Designing a minibinder against a LuxR-type helix-turn-helix protein

The target, an HTH luxR-type domain-containing protein from Candidatus Aquicultor, has this sequence: MRIQELTLAKERSRIAKEILSVVMKADICDELLRQITAPDNLEELTSKEKKILALMARGYTNEEIANELWIGLKTVKTHVSNILRKLGQRNRVQAVMCALKRGLVEIGSE

The starting binder, 83 residues long, is: SDAERRELRLFAWIGYELVQQAANNASSDGFRSLRADLRRRLVSAGRAALREADRYGPDDPEIQFDRRESDPILDALAREEAQ

Modelled complex:
Amino acid sequence: MRIQELTLAKERSRIAKEILSVVMKADICDELLRQITAPDNLEELTSKEKKILALMARGYTNEEIANELWIGLKTVKTHVSNILRKLGQRNRVQAVMCALKRGLVEIGSE
Amino acid sequence: SDAERRELRLFAWIGYELVQQAANNASSDGFRSLRADLRRRLVSAGRAALREADRYGPDDPEIQFDRRESDPILDALAREEAQ
């Protein structure tokens, strides 16, 4: 690995840690968790939904998820909508942030 | 690589969301606002994420649109905090 590539990798790791730190400590995430009834009141994500959420947390678009999983784009949109409903989040980015805080996904994981 | 491009896209998405949350809380009296220290943290984290996304994909349409919408908001919030 060239020095430039190592330096870029270290910068990306630092940025991911900064984002995670903000998400984990932000009152926004705490406030959203208060609005989300404890897991006792929310449906658990299915295995398919967890897989899709993991792809969302890796920056995949719905089209890229459809291609990766060999399913239709409309089917992906339905799964994303169900994930948002189950996590009590208004958009996909908030769902990813909530998932990061709850330890359901990790930034940069394979 | 595709993985690097997707990671930069994720940084831009989160940065944009953090900036929007800071702006929403700065402008509303009819809704409980986040405290100024949390607003400052949101602005700082959002600014950092968008800057790093810019370094690695300045011509990516999905990253670029977030920058165009977020820069005026960030500038306005920074002026507020300087006072």
């Amino acid at each position: 690995m060239r020095i430039q590539e190592l330096t870029l990798a270290k910068e990306r790791s630092r940025i991911a840690k900064e984002i995670l730190s903000v998400v984990m400590k932000a009152d926004i995430c705490d406030e959203l968790l208060r609005q989300i009834t404890a897991p006792d009141n929310l449906e658990e994500l299915t295995s398919k939904e967890k897989k899709i959420l993991a792809l969302m947390a890796r920056g995949y678009t719905n089209e890229e998820i459809a291609n990766e999983l060999w399913i239709g784009l409309k089917t992906v949109k339905t799964h994303v909508s169900n994930i948002l409903r189950k996590l009590g989040q208004r958009n996909r980015v908030q769902a990813v942030m909530c998932a990061l805080k709850r330890g359901l996904v990790e930034i940069g994981s394979e | 690589s595709d993985a690097e491009r997707r990671e930069l896209r994720l940084f831009a998405w989160i940065g944009y969301e953090l900036v929007q949350q800071a702006a929403n809380n700065a402008s509303s009296d009819g809704f409980r606002s986040l405290r100024a220290d949390l607003r400052r943290r949101l602005v700082s984290a959002g600014r950092a994420a968008l800057r790093e996304a810019d370094r690695y994909g300045p011509d990516d349409p999905e990253i670029q649109f977030d920058r165009r919408e977020s820069d005026p908001i960030l500038d306005a919030l920074a002026r507020e905090e300087a006072q």

The site is mostly helical. The binder's first helix lies across a nonpolar patch formed by target I19, V93, M97 and I107, with binder R6 and R9 reaching target E64 and binder E17 hydrogen bonding to target N91 and Q94. Its second helix runs along target L8, I15, I19 and V22, near the charged E11, R12 and K25. All structures and binding effects described here are computed rather than measured. Substitutions always refer to the binder, and each design is made from, and compared with, the best design so far.

The first design combines L42→Y and D66→N, and it seems, in prediction, to favor complex formation. L42, on the second helix, has no lasting contact with the target, whereas tyrosine reaches target V22 and A26. Position 66, on the third helix, stays off the interface, so the added ring is the likelier contributor. Both substitutions are carried forward.

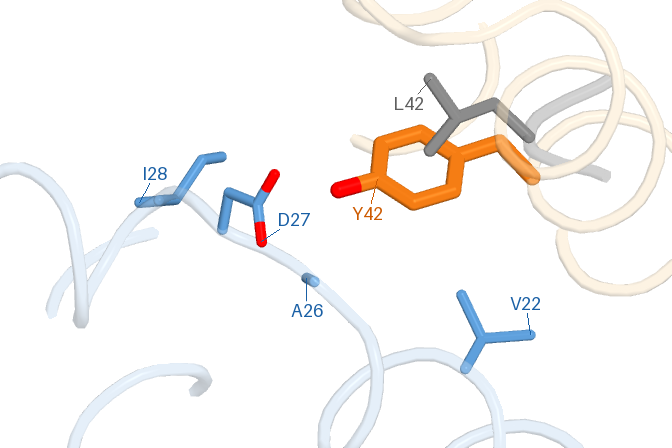
L42→Y is shown beside target V22, A26 and I28, with the old side chain gray, the new one orange and target residues blue. Throughout, dashed lines are the polar contacts of just the one model drawn; some don't hold up in repeat predictions, and the text doesn't count them.

The variant with D29→E and A49→F is expected to be less able to bind, and is set aside. Loop position 29 makes no lasting contact in either form. On the second helix, phenylalanine meets target I19 just as alanine does, while binder E7 loses its salt bridge to target R12. The ring may shift the binder without finding a new partner.

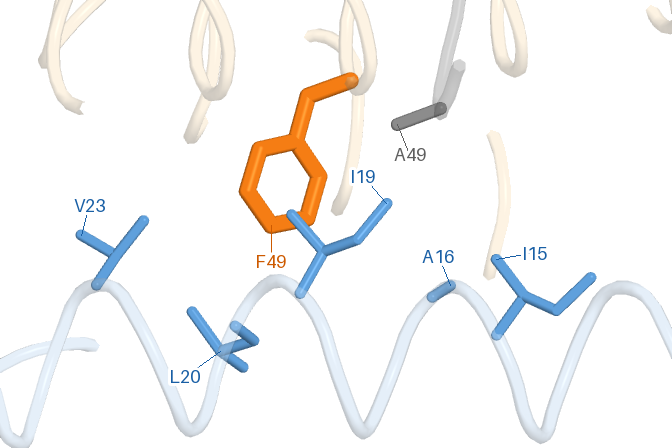
A49→F is shown with target I15, A16, I19, L20 and V23.

Introducing W13→D, Q21→D, S28→D and F31→N sharply lowers predicted affinity. On the first helix, aspartate 13 keeps tryptophan's contact with target V93 but not G59, and aspartate 21 gives up target I28. Positions 28 and 31, in the loop, hardly engage the target. Lost surface or the added negative charge could be responsible, but no single substitution can be blamed.

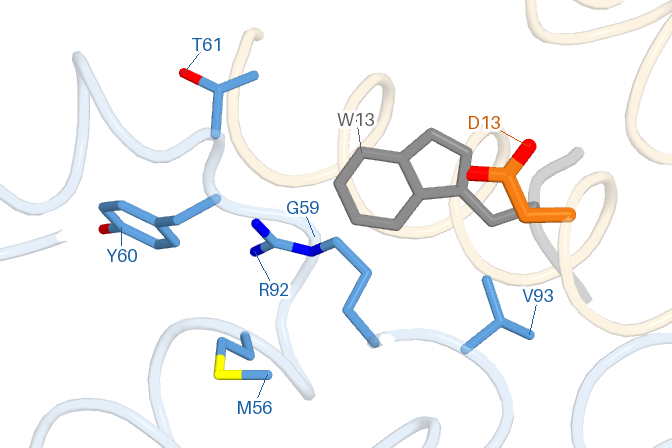
W13→D is shown with target G59, Y60, T61 and V93.

Relative to the best design so far, E4→Q with G30→W seems to disfavor the modelled complex. Glutamine cannot keep the salt bridge from binder E4 to target R12. The loop tryptophan finds target I28, but binder Y42 slips off target A26, so the new contact may come at the expense of existing ones.

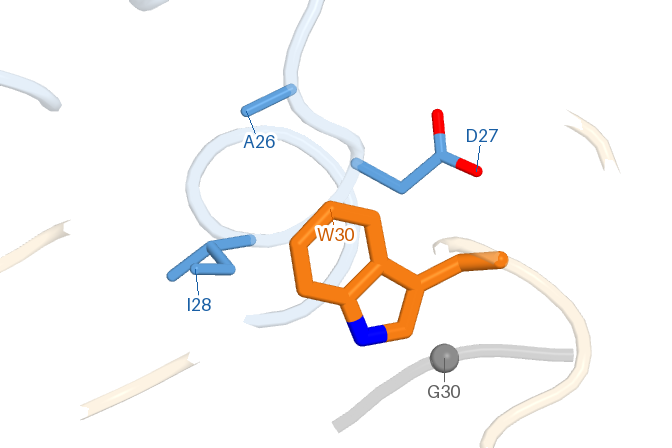
G30→W is shown near target A26, D27 and I28, with the old binder laid onto the new pose.

The variant carrying R6→Q, L8→A, L10→N and A48→V is predicted to be far less able to bind, and has no reliable placement on the target. Only the old contacts can guide us. Binder R6 lies against target G59 and Y60 and pairs with E64, binder L8 touches target R12, and L10 meets target A57 and I107, while A48 is peripheral. Removing both charge and nonpolar surface plausibly loosens the first helix.

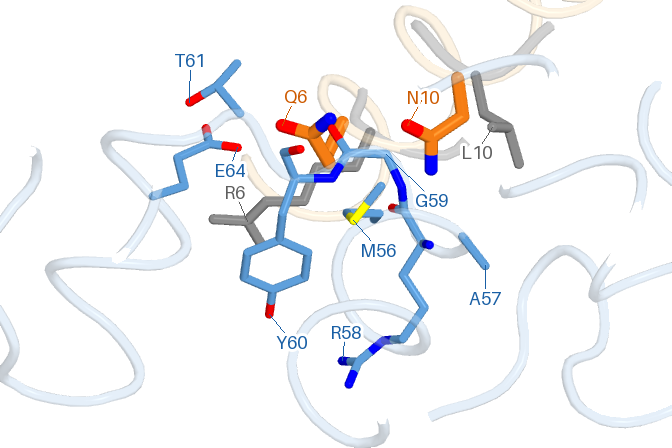
L10→N and R6→Q are shown near target A57, G59, Y60 and E64, with the variant laid onto the earlier design's pose.

Making E4→D, E17→I, G30→L and R32→E together greatly reduces predicted affinity, leaving the binding geometry uncertain. Positions 30 and 32 have little contact to lose, and aspartate shortens the reach toward target R12. Binder E17 rests against target V93, Q94 and M97 and hydrogen bonds to Q94. Isoleucine cannot make that bond, which is one possible cause.

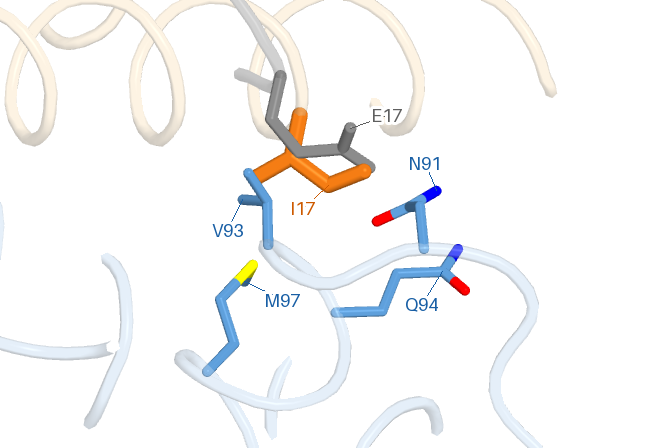
E17→I is shown with target N91, V93, Q94 and M97.

The combination of E4→D, F11→Y, I14→A and D29→E appears to strongly disfavor the computed complex, and no dependable arrangement emerges. Binder F11 nestles among target R12, I15, A16 and I19, and I14 touches target I19 and M97. Tyrosine brings a hydroxyl into largely nonpolar surroundings and alanine removes bulk, either of which could disturb the middle of the interface.

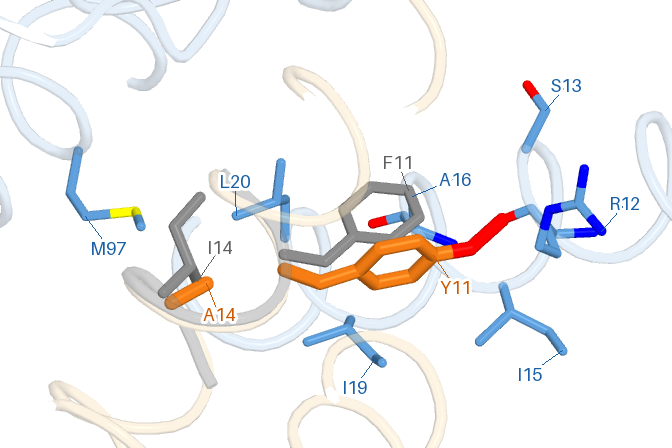
F11→Y and I14→A are shown with target R12, I15, A16, I19 and M97.

With E4→R, R6→A, W13→F and I14→L, the binder is expected to be much less able to bind, and its position is unresolved. Arginine 4 would face the like charge of target R12, and alanine 6 cannot pair with target E64. The other substitutions preserve nonpolar character but change the shapes offered to target V93 and I19.

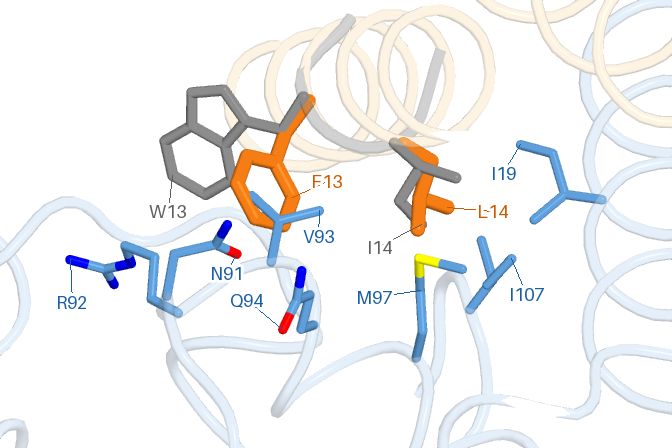
W13→F and I14→L are shown near target I19, V93 and M97, with the variant laid onto the earlier design's pose.

Introducing just R6→M and I14→V also causes a large fall in predicted affinity, without a trustworthy placement. Methionine is long but has no charge for target E64, and valine offers one carbon less to target I19 and M97. That such modest changes cost so much suggests at least one of these positions is demanding.

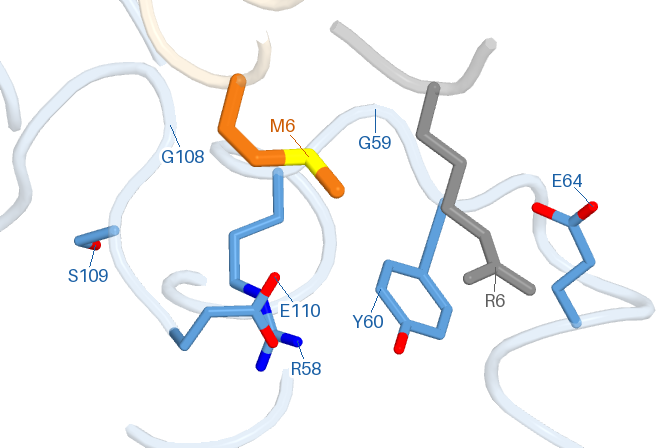
R6→M is shown near target G59, Y60 and E64, with the variant laid onto the earlier design's pose.

Next come E7→Q, W13→D, R41→E and E52→W, which together seem to favor the modelled complex. On the second helix, R41 sits near target K25 and E52 near target E11, both like-charge pairs. Now E41 forms a salt bridge with K25, and W52 spreads over target L8, E11, R12 and I15 while hydrogen bonding to the L8 backbone. Binder R55 and Y56 also gain polar contacts to target E11.

On the first helix, Q7 trades a salt bridge with target R12 for a hydrogen bond to the target G108 backbone, and binder E4 loses R12 too. D13 still touches target V93, and its presence here shows that tryptophan is not indispensable at that position. Replacing repulsion with complementary contacts is a reasonable explanation for the gain, though no substitution is isolated. All four are carried forward.

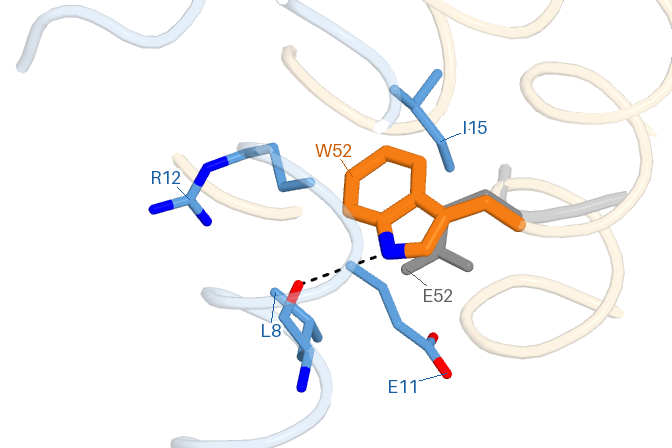
E52→W is shown with target L8, E11, R12 and I15.

The D13→E and E41→Y variant is predicted to be far less able to bind. Glutamate 13 keeps the contact with target V93. Tyrosine 41, however, only grazes target V22, and both the salt bridge to target K25 and binder L38's contact with that lysine disappear. Small nonpolar gains along the second helix apparently do not compensate.

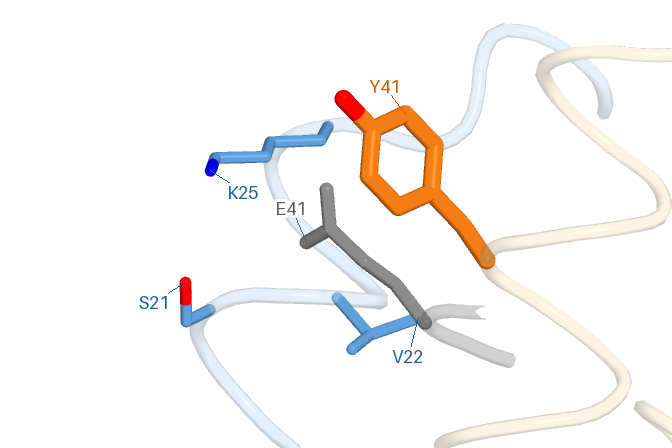
E41→Y is shown with target S21, V22 and K25.

Bringing in R6→T, L18→K, F31→W and A45→E lowers predicted affinity steeply, and the binder cannot be placed with confidence. Threonine removes the pairing with target E64. Lysine 18 puts charge near the nonpolar target V22 and M97, and glutamate 45 puts an acid where alanine touches target E18. Loop residue F31 has only a glancing contact to lose.

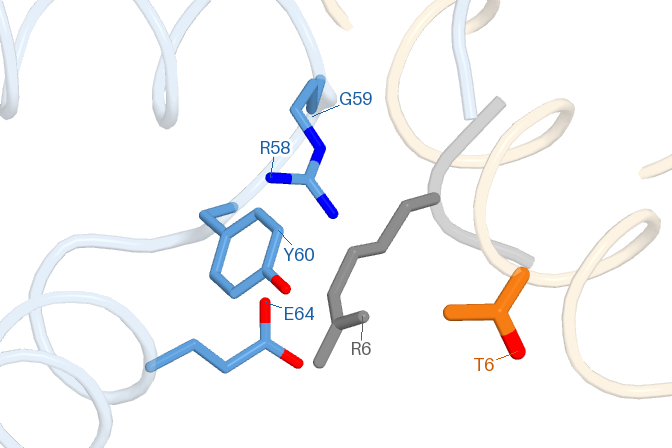
R6→T is shown near target G59, Y60 and E64, with the variant laid onto the earlier design's pose.

Against the best design so far, L18→I, F31→Y, S44→N and W52→S seem to strongly disfavor the predicted complex. Isoleucine 18 settles against target M97, and positions 31 and 44 remain marginal. Serine 52 retains only target I15 from tryptophan's broad footprint, and binder Y56 loses its hydrogen bond to target E11. Losing the large ring is the most evident explanation.

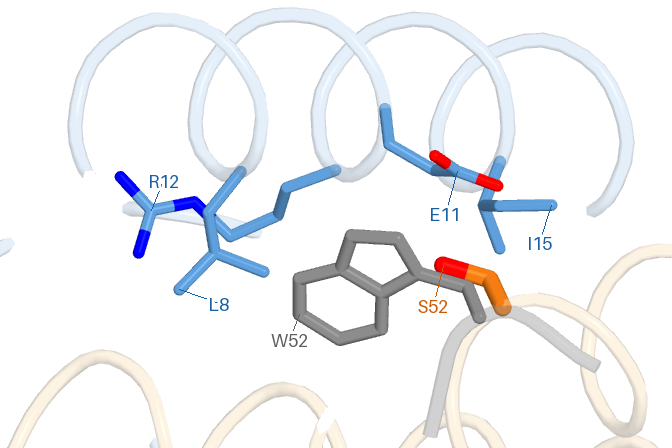
W52→S is shown with target L8, E11, R12 and I15.

The variant with Q7→E and N24→A is expected to be less able to bind. Glutamate regains the salt bridge to target R12 in place of the hydrogen bond to target G108, while position 24 stays out of contact. Neutral glutamine may suit this spot better, although an indirect effect of alanine is possible. A new salt bridge does not guarantee a better prediction.

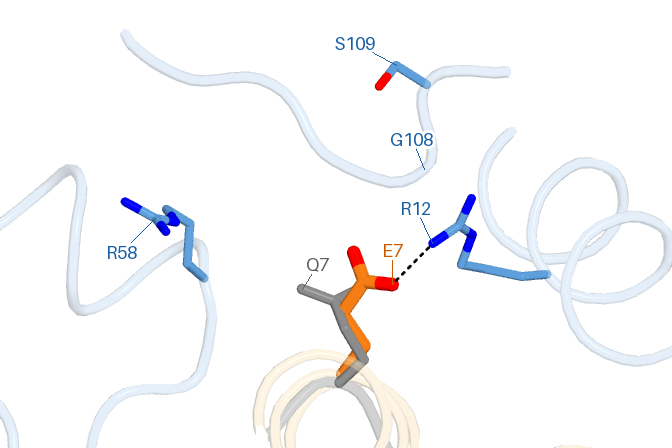
Q7→E is shown with target R12, R58, G108 and S109.

Introducing L10→I and Q21→L keeps predicted affinity about level. Isoleucine exchanges leucine's light contacts around target A57 and I107 for a firmer one with G59, and leucine 21 reaches target I28. These first-helix positions appear to tolerate the nonpolar replacements, but neither is carried forward.

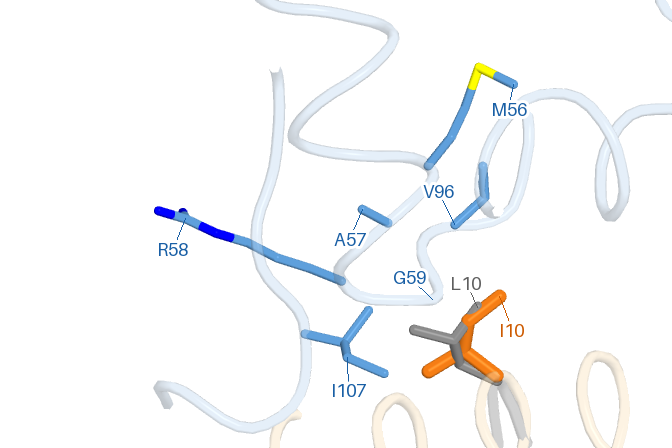
L10→I is shown with target M56, A57, G59, V96 and I107.

Together, E17→Y, L18→Y, E41→K and W52→Y appear to weigh heavily against the computed complex, which has no well-defined geometry. Rings at 17 and 18 could crowd target M97 and disrupt the hydrogen bond to Q94. Lysine 41 would restore like charge beside target K25, and tyrosine 52 offers less surface than tryptophan.

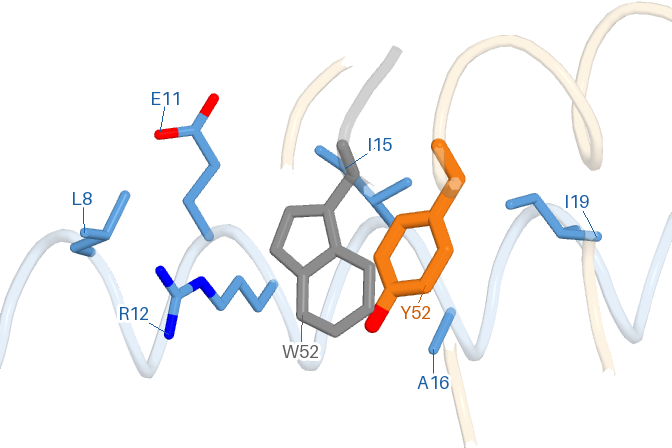
W52→Y is shown with target L8, E11, R12 and I15.

The E4→L and S33→P variant is predicted to be better able to bind. By now E4 has no lasting target contact, and leucine there meets target L8, a natural nonpolar partner. Binder Q7 switches its hydrogen bond from target G108 to R12, and binder L10 closes on target I107. Proline 33 makes no lasting contact but might stiffen the loop. Both substitutions are carried forward.

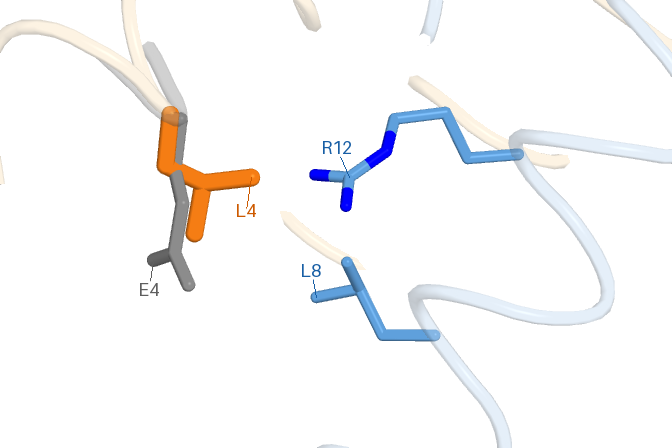
E4→L is shown with target L8 and R12.

Making L38→V and Y42→Q leaves predicted affinity roughly unchanged. Glutamine keeps target V22 but gives up A26, which valine 38 picks up while still touching target K25. The neighbors may be sharing the job of covering this surface, so tyrosine itself seems replaceable. The pair is not retained.

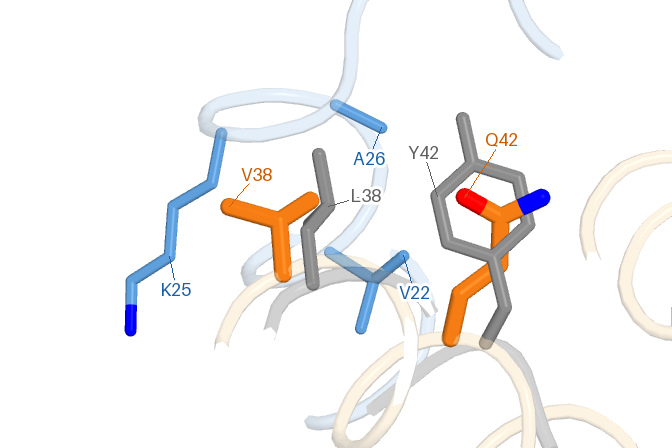
Y42→Q and L38→V are shown with target V22, K25 and A26.

The best design overall carries E4→L, E7→Q, W13→D, S33→P, R41→E, L42→Y, E52→W and D66→N. It is predicted to bind far better than the start, with a confidently modelled interface, and its sequence is: SDALRRQLRLFADIGYELVQQAANNASSDGFRPLRADLRREYVSAGRAALRWADRYGPDDPEIQFNRRESDPILDALAREEAQ

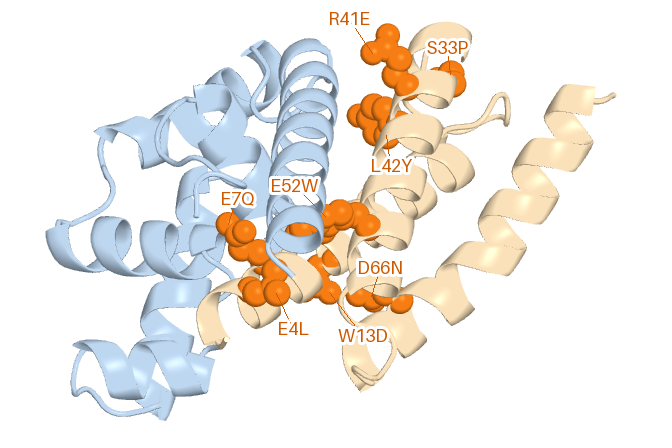
The whole final complex is shown with the target pale blue, the binder pale orange and side chains that differ from the start as orange spheres.

The predictions favor a first helix that keeps arginine at 6 for target E64, phenylalanine at 11 and isoleucine at 14 for the patch around target I19, and glutamate at 17 for target Q94. Every design altering one of these loses its defined placement, though always with other substitutions present. Leucine at 4 beside target L8 and glutamine at 7 beside target R12 complete that helix, and position 10 accepts leucine or isoleucine.

On the second helix, the predictions favor an acid at 41 opposite target K25, side chains at 38 and 42 that together cover target V22 and A26, and tryptophan at 52 across target L8, E11, R12 and I15, with binder R55 and Y56 engaging E11. They argue for avoiding like charges beside target E11 and K25, smaller residues at 52, and added bulk that reaches no new surface, as at 49.